The target is a DUF3969 domain-containing protein from Psychrobacter.

Target sequence: MNSNDMIVSTFLIGIIRLLRLGEISIDQAHFLIFCPGALSRIEENNDLKGLAPIITQALELEDILSILGIEKYQQELTQLEQILVKRLTFDGHEFL

Starting minibinder: MSEEKREKMIETIADVFADFLKKAPVEKAKEMIEKTHDILESIIPFGDKEFLEFVLSVVEYLLNNRDLPEEVREALEELKERIEEMIEEL

Predicted structure:
Amino acid sequence: MNSNDMIVSTFLIGIIRLLRLGEISIDQAHFLIFCPGALSRIEENNDLKGLAPIITQALELEDILSILGIEKYQQELTQLEQILVKRLTFDGHEFL
Amino acid sequence: MSEEKREKMIETIADVFADFLKKAPVEKAKEMIEKTHDILESIIPFGDKEFLEFVLSVVEYLLNNRDLPEEVREALEELKERIEEMIEEL
């Protein structure tokens, strides 16, 4: 995994943790990074395009919260964080 | 956003980066630090000043509150100086 992917993955883990803790709103996260513009920039970057499925899944977070409720929303946030943590790899070292 | 919420946001982001930077080989950690500003700016629709101030706050938190290898700390100091220059040019 390249350094650019590691940086964005680490940042996304931080964003997800903030959401799980209720420290930022889902609207703030959608404005910041879970948006079509950021997805497009990620898809166009060969170093980052592996993150596109994660951002695509995250685009649904507000709908999950509003339609399916807080329990399902928190479950989705936990799943996204686990996916991000597991993908972080460097030279055989442990993930976060 | 309240000052307390901003500080929590900085702390949470910084702690994730610190955990990663402690475990990574030093050369990878240095590369990551050197590239952080440019790659995040490429995907985030912030205005330059607000984003730069946030990144600066995260870097300052890391330098003041976490034990990191000396070479990693040196790279963070260089990033801090670069960000401060960018802010002054705005």
């Amino acid at each position: 995994m390249n350094s650019n992917d590691m940086i964005v993955s680490t940042f996304l883990i931080g964003i997800i943790r903030l959401l799980r803790l209720g420290e930022i709103s889902i609207d703030q996260a959608h404005f910041l990074i879970f948006c079509p513009g950021a997805l497009s920039r990620i898809e166009e970057n060969n170093d980052l395009k592996g993150l596109a499925p994660i951002i695509t899944q995250a685009l649904e977070l507000e709908d999950i919260l509003s339609i399916l409720g807080i329990e399902k929303y928190q479950q989705e946030l936990t799943q996204l964080e686990q996916i991000l943590v597991k993908r972080l790899t460097f030279d055989g070292h442990e993930f976060l | 956003m309240s000052e307390e919420k901003r500080e929590k946001m900085i702390e949470t982001i910084a702690d994730v980066f610190a955990d990663f930077l402690k475990k990574a080989p030093v050369e990878k950690a240095k590369e990551m630090i050197e590239k952080t500003h440019d790659i995040l700016e490429s995907i985030i629709p912030f205005g330059d000043k607000e984003f730069l101030e946030f990144v600066l706050s995260v870097v300052e938190y890391l330098l003041n509150n976490r034990d990191l290898p000396e070479e990693v700390r040196e790279a963070l100091e260089e990033l801090k100086e670069r960000i401060e220059e960018m802010i002054e040019e705005l």

All structures and binding effects described here were predicted by computation, and none was measured.

The first trial, I39Y, was predicted to bind far worse than the starting design. In the binder's second helix, Ile39 had rested against the target's Asn4, Ile7 and Leu48. With tyrosine there, the binder could not be placed with confidence. A long aromatic side chain may not fit a space suited to compact isoleucine, and the starting design remained the parent.

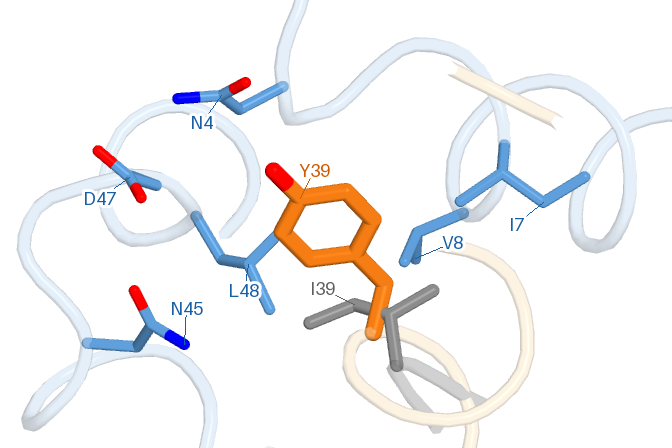
I39Y near target Asn4, Ile7 and Leu48, with the old side chain in gray, the new one in orange and the target's residues in blue. The close-ups each come from a single predicted structure, whose polar contacts are dashed; some don't hold up in repeat predictions, and the text doesn't count them.

D19R/I44Y was predicted to impair binding severely. In the first helix, the new Arg19 reached target Leu96, which aspartate had only grazed, but it also brought a positive charge close to target Arg17. In the loop after the second helix, Tyr44 gave up isoleucine's contact with target Phe11 and merely brushed Leu32. Charge repulsion and lost hydrophobic packing could both have contributed, and neither mutation was kept.

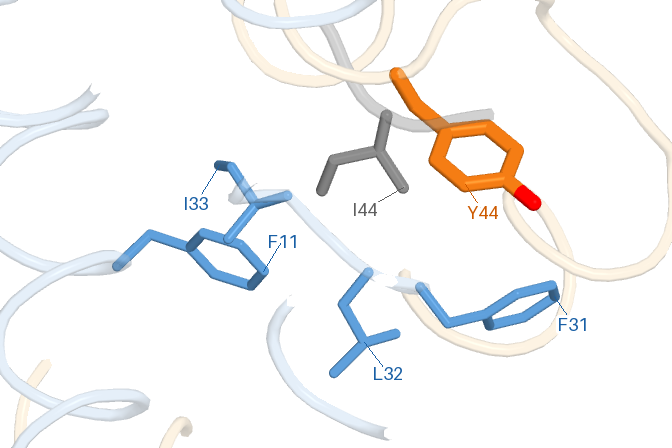
I44Y with target Phe11, Phe31, Leu32 and Ile33.

With T12S, the design was predicted to bind worse. Thr12, in the first helix, had lain against target Leu18. Serine kept that contact and added a hydrogen bond to the backbone of target Gly14, but binder Ile13 lost touch with Gly14, and binder Phe17 with target Phe11. Removing threonine's methyl group may have changed how the helix sat, at a cost the new bond did not repay. The parent was unchanged.

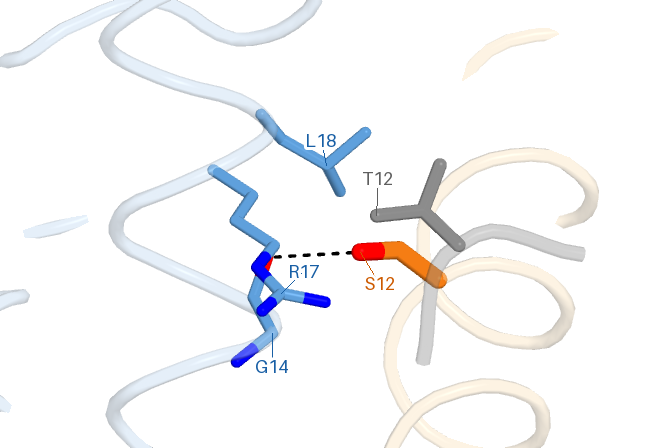
T12S beside target Gly14, Arg17 and Leu18.

Next came M32W, which was predicted to bind much worse. Met32, in the second helix, had touched target Ile7 and Thr10. Tryptophan covered these as well as Ser3 and Met6, while binder Leu40 came away from target Ile7. The rigid ring may have been harder to accommodate than flexible methionine, despite reaching more of the target, and it was discarded.

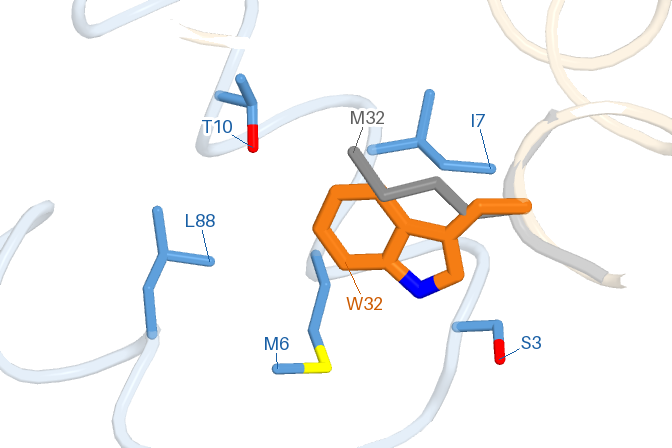
M32W with target Ser3, Met6, Ile7 and Thr10.

P25V was predicted to cause a large impairment of binding and was rejected. Pro25 sat in the loop between the first two helices, against target Phe90, and the valine variant had no reliable bound structure. Proline restricts the backbone and stacks well on aromatic rings, so valine could have cost the shape of the turn, the contact, or both.

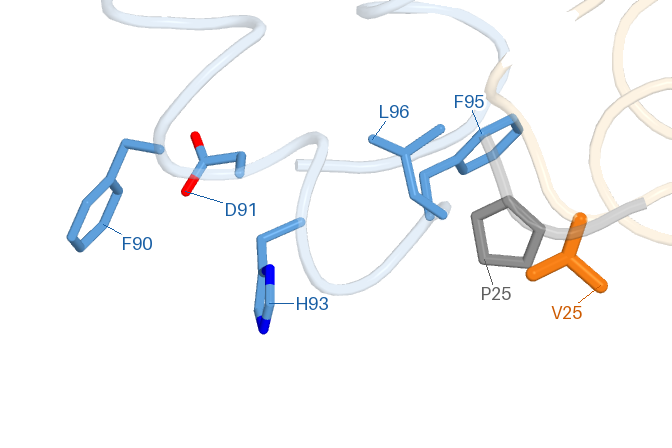
P25V near target Phe90, His93 and Phe95.

The pair F17H/I39L was predicted to bind far worse, leaving the parent in place. Phe17, in the first helix, had covered target Ile7, Thr10 and Phe11, while Ile39 met Ile7 from the second helix. The mutant's position on the target was too uncertain to interpret. Histidine is more polar than phenylalanine, and leucine branches differently from isoleucine, so either could have disturbed this largely hydrophobic patch.

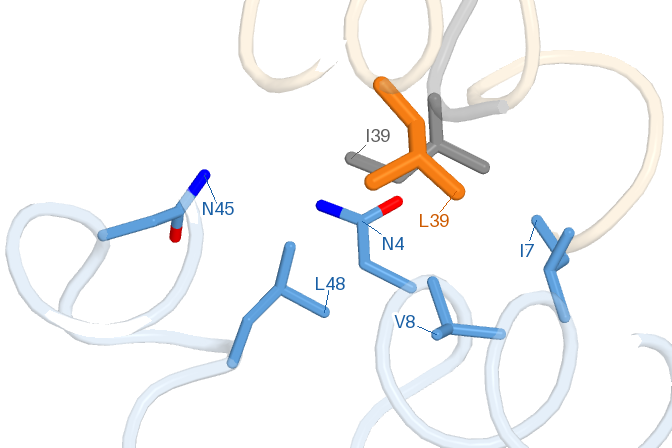
I39L with target Asn4, Ile7, Val8 and Leu48.

I13Q was predicted to impair binding greatly and was dropped. The binder's Ile13 had projected from the first helix toward target Phe11, Gly14 and Leu18, where glycine's lack of a side chain leaves room for a nonpolar group. No dependable complex emerged with glutamine. Its amide would probably have had to shed water there with few hydrogen-bonding partners in return.

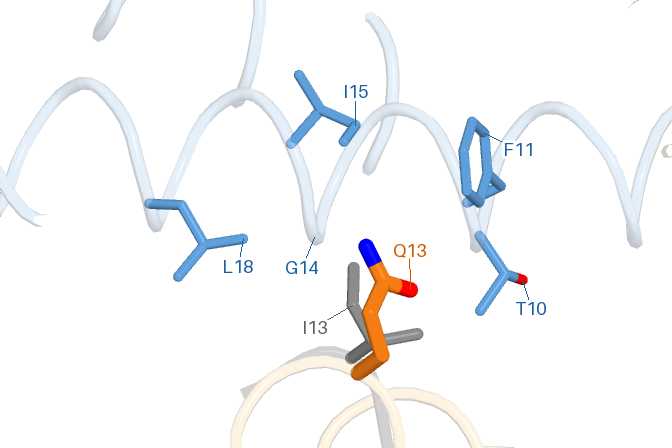
I13Q facing target Phe11, Gly14 and Leu18.

F20W/K23L was predicted to bind much worse than the parent and was not retained. Late in the first helix, Phe20 had nestled among target Met6, Leu88, Phe90 and Leu96, while Lys23 only skimmed Phe95 and Leu96. The double mutant could not be positioned reliably. Tryptophan may have overfilled the phenylalanine's site, although the loss of lysine's charge could also have mattered.

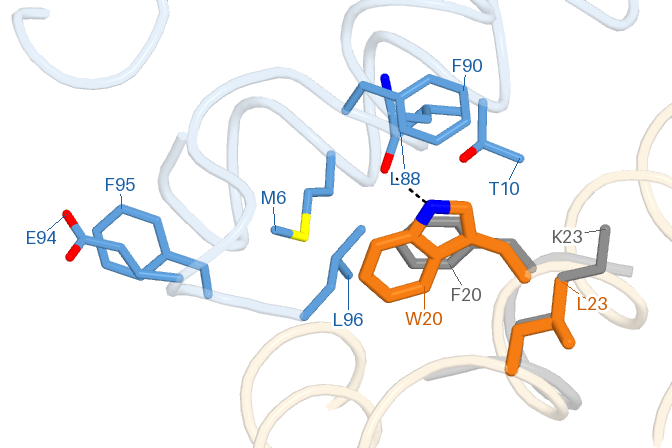
F20W/K23L with target Met6, Leu88, Phe90, Phe95 and Leu96.

For E31M, the prediction was also far worse binding, and glutamate stayed. Glu31, in the second helix, had hydrogen-bonded to target Ser3. Methionine has a similar reach but cannot replace a carboxylate as a strong hydrogen-bond acceptor. That offers a plausible explanation, though the mutant gave no trustworthy complex in which to check it.

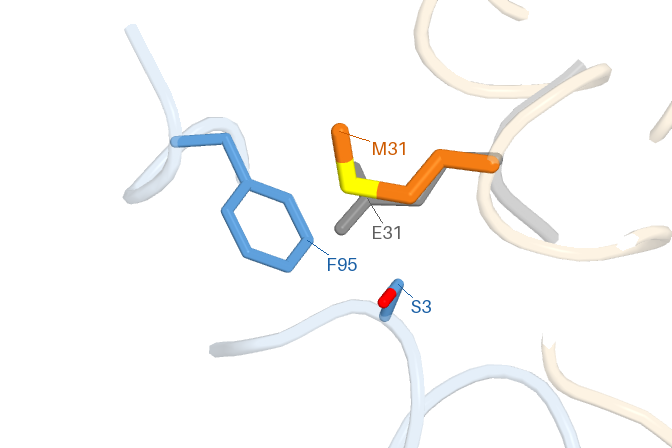
E31M near target Ser3 and Phe95.

K23H was predicted to impair binding heavily. Where lysine had made only glancing contact with target Phe95 and Leu96, histidine lay against target His93 and hydrogen-bonded to it. Binder Thr36 lost its contact with target Ile7, but other contacts appeared, including binder Met9 with target Ile24. These changes did not explain so large a setback, and the parent kept Lys23.

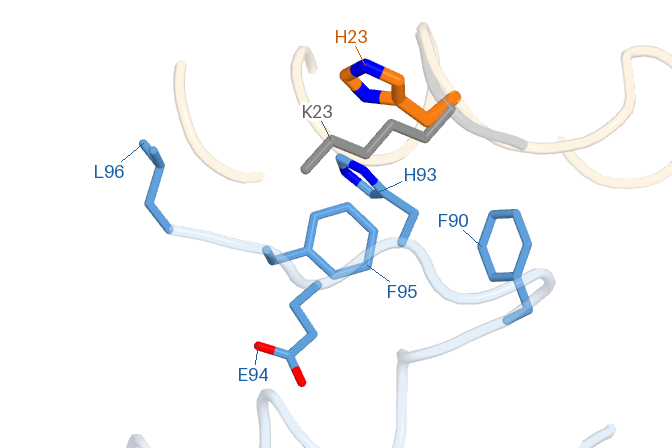
K23H with target His93, Phe95 and Leu96.

With D19E, the design was predicted to bind better. Asp19 had done little more than graze target Leu96, whereas glutamate formed a salt bridge with target Arg17. The extra methylene apparently carried the same negative charge far enough to reach it. This also fitted the earlier D19R/I44Y result, in which a positive charge had faced that arginine. The D19E design became the parent.

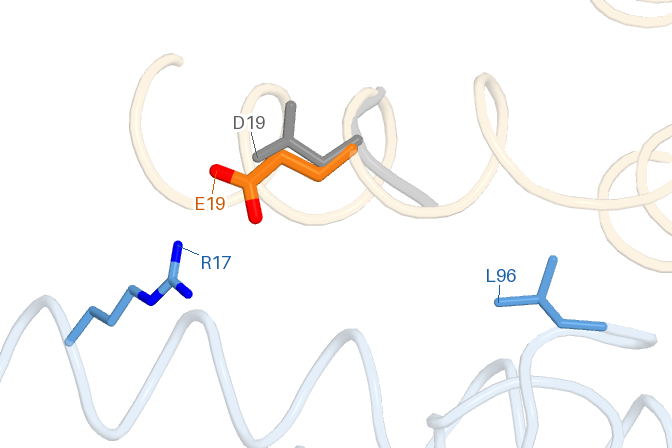
D19E with target Arg17 and Leu96.

T12S, tried on this new parent, was predicted to bind worse. Serine again hydrogen-bonded to the backbone of target Gly14, and binder Lys8 gained a salt bridge with target Glu23. However, binder Ile13 lost target Gly14 and Leu18, and binder Phe17 lost target Phe11. The recurrence suggested that threonine helped keep its hydrophobic neighbours seated, and Thr12 was retained.

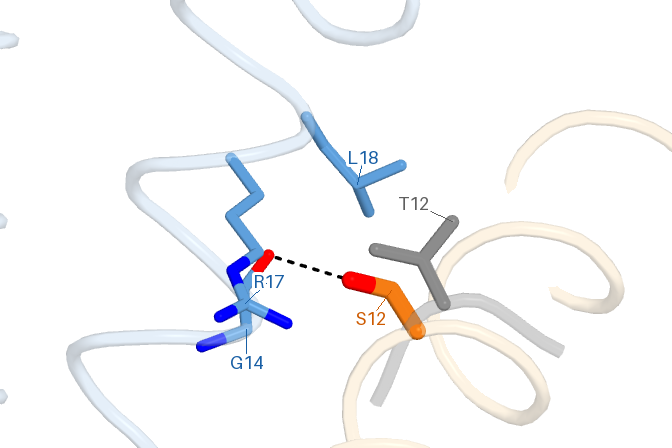
T12S in the D19E parent, with target Gly14, Arg17 and Leu18.

M32W on the same parent was predicted to impair binding severely. This time tryptophan touched only what methionine had touched, target Met6 and Ile7. Around it, the binder's Phe17, Lys28 and Ile39 lost their contacts with target Ile7, Met6 and Val8, respectively. The added bulk again seemed to unsettle nearby packing, so methionine stayed.

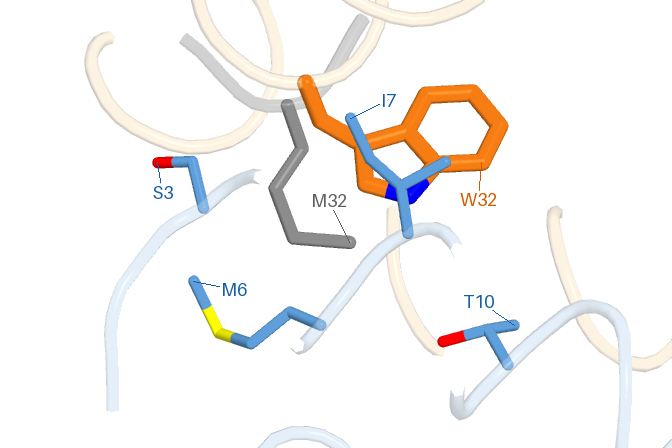
M32W in the D19E parent, with target Ser3, Met6, Ile7 and Thr10.

K5Q/I43V was predicted to improve binding. Early in the first helix, Lys5 had scarcely reached target Glu23, whereas glutamine hydrogen-bonded to that residue's backbone and to target Gln28. At the end of the second helix, the smaller Val43 lost target Val8 but kept Ile33 and Ile42. Binder Lys35 gained a hydrogen bond to target Ser3, and binder Ile44 a backbone hydrogen bond to target Arg41, although some packing by binder Phe17 and Ile39 disappeared. Glutamine's ability to both donate and accept hydrogen bonds may have helped, as may a better fit for valine. Their effects were not separated, and both joined D19E in the new parent.

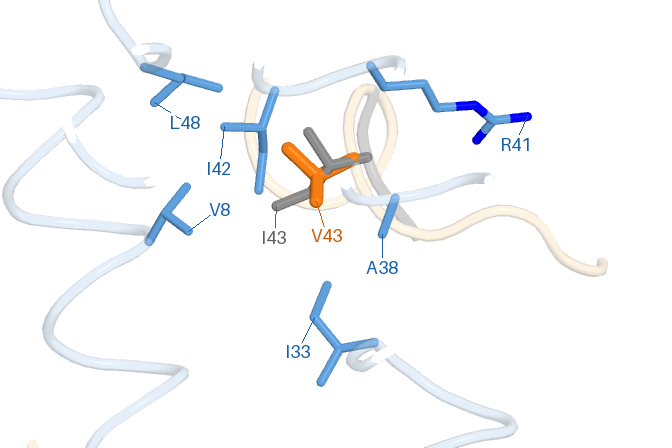
I43V among target Val8, Ile33, Arg41 and Ile42.

L40E was predicted to bind far worse than that parent. From the second helix, Leu40 had leaned on target Ile7 and Phe11, while glutamate made no lasting contact with the target. The binder's Ile13 and Phe17 also lost packing, and its Glu31 lost the hydrogen bond to target Ser3. A charge that resists burial probably disrupted the hydrophobic centre of the interface, and the mutation was discarded.

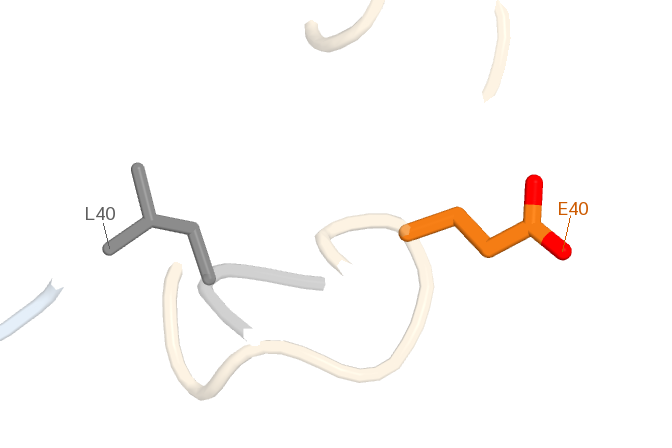
L40E with the old binder overlaid on the new pose, and no target residue close enough to be drawn.

K23V/M32W was predicted to bind worse and was not adopted. In this parent, Lys23 lay along target Phe95 and hydrogen-bonded to its backbone, whereas valine hardly reached it. Trp32 extended methionine's contacts to target Ser3 and Thr10, but binder Lys28 lost target Met6 and binder Lys35 lost its bond to Ser3. The predicted impairment was smaller than with M32W alone, but the parent had also changed, so the difference could not be credited to valine.

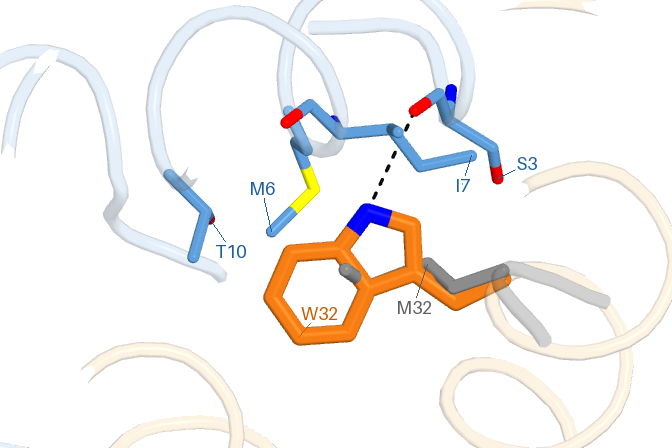
M32W in the double mutant, with target Ser3, Met6, Ile7 and Thr10.

S42Y was predicted to leave binding about the same. Ser42, late in the second helix, had only brushed the target. Tyrosine spread across target Arg41, Asn45 and Leu48 and hydrogen-bonded to the backbone of Arg41. Meanwhile, the hydrogen bonds from binder Lys35 to target Ser3 and from binder Ile44 to target Arg41 were lost. Gains and losses may have cancelled, and the parent stood.

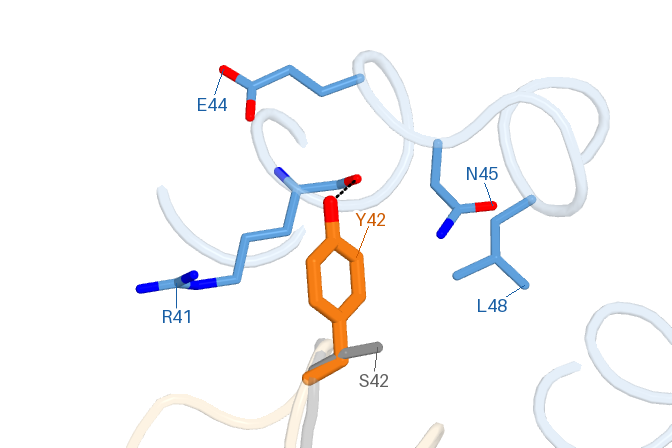
S42Y beside target Arg41, Asn45 and Leu48.

With E41R, the design was predicted to bind about as well as the parent. The binder's Glu41, in the second helix, had been only marginally in touch with the target's Arg41, and its replacement found no stable partner. Binder Ile44 lost its backbone hydrogen bond to that target arginine. The charge reversal probably mattered little because the side chain lay at the fringe of the interface, and it was not carried forward.

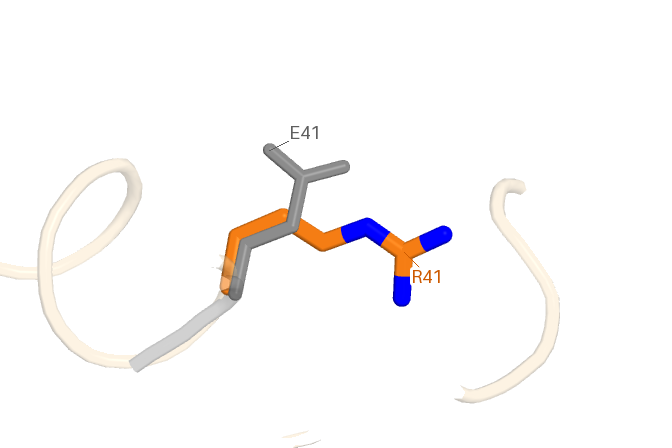
E41R, with no target residue close enough to be drawn.

K8L/I13Y was predicted to impair binding and was set aside. Leu8, in the first helix, touched target Glu23 as lysine had, though without a complementary charge. Tyr13 kept target Phe11 but exchanged Gly14 and Leu18 for Thr10. Binder Phe17 lost target Phe11, and the salt bridge between binder Glu19 and target Arg17 broke. Tyrosine may have been too large for the space over Gly14, but a contribution from K8L could not be excluded.

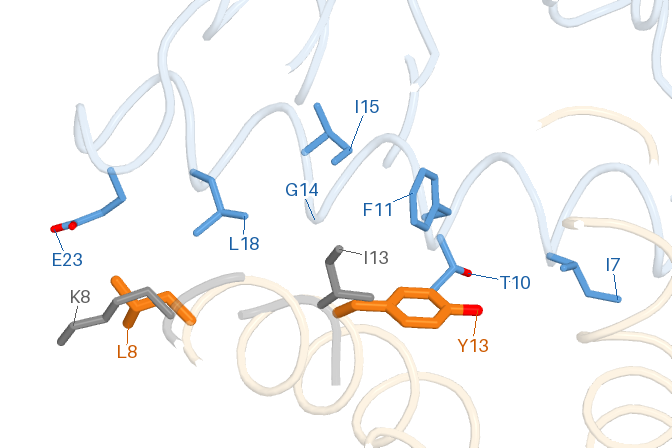
K8L/I13Y with target Thr10, Phe11, Gly14, Leu18 and Glu23.

The best design overall carried K5Q/D19E/I43V. It was predicted to bind far better than the starting design, with a confidently modelled interface.

Final sequence: MSEEQREKMIETIADVFAEFLKKAPVEKAKEMIEKTHDILESVIPFGDKEFLEFVLSVVEYLLNNRDLPEEVREALEELKERIEEMIEEL

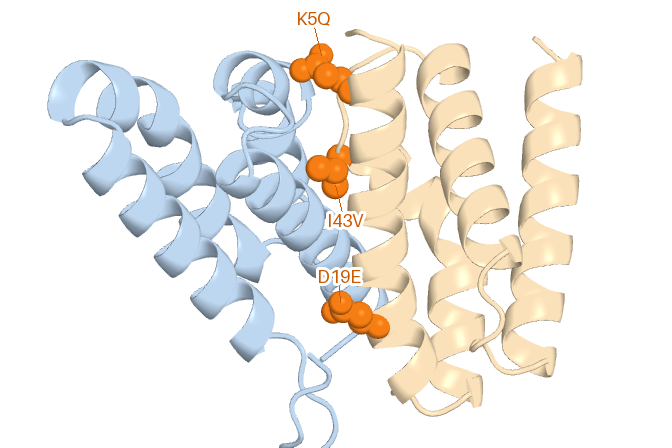
The final complex, with the target in pale blue, the binder in pale orange and the side chains changed by K5Q/D19E/I43V as orange spheres.

For this target, the predictions favored a closely fitted hydrophobic face against its Met6, Ile7, Thr10, Phe11, Gly14 and Leu18. On the binder, that meant compact aliphatic side chains at Ile13, Ile39 and Leu40, flexible Met32, and the small, branched Thr12. The best design also kept Phe17 and Ile44 against target Phe11 and Phe20 against target Met6, Leu88 and Phe95, although these were only mutated in pairs. Pro25 was preferred beside the target's aromatic Phe90 and Phe95.

Around that face, the predictions favored polar side chains long enough to reach a partner: binder Glu19 for target Arg17, Glu31 for Ser3, and Lys23 for the backbone of Phe95. Binder Gln5, reaching target Glu23 and Gln28, was favored in combination with Val43 against target Ile33 and Ile42. Binder positions 41 and 42 tolerated the substitutions tried without a predicted gain.

The changes to avoid, by these predictions, were bulky rings at binder positions 32 and 39, polar or charged groups at 13 and 40, and probably a positive charge facing target Arg17. An added contact or hydrogen bond was no guarantee of better predicted binding, particularly when the surrounding hydrophobic packing loosened.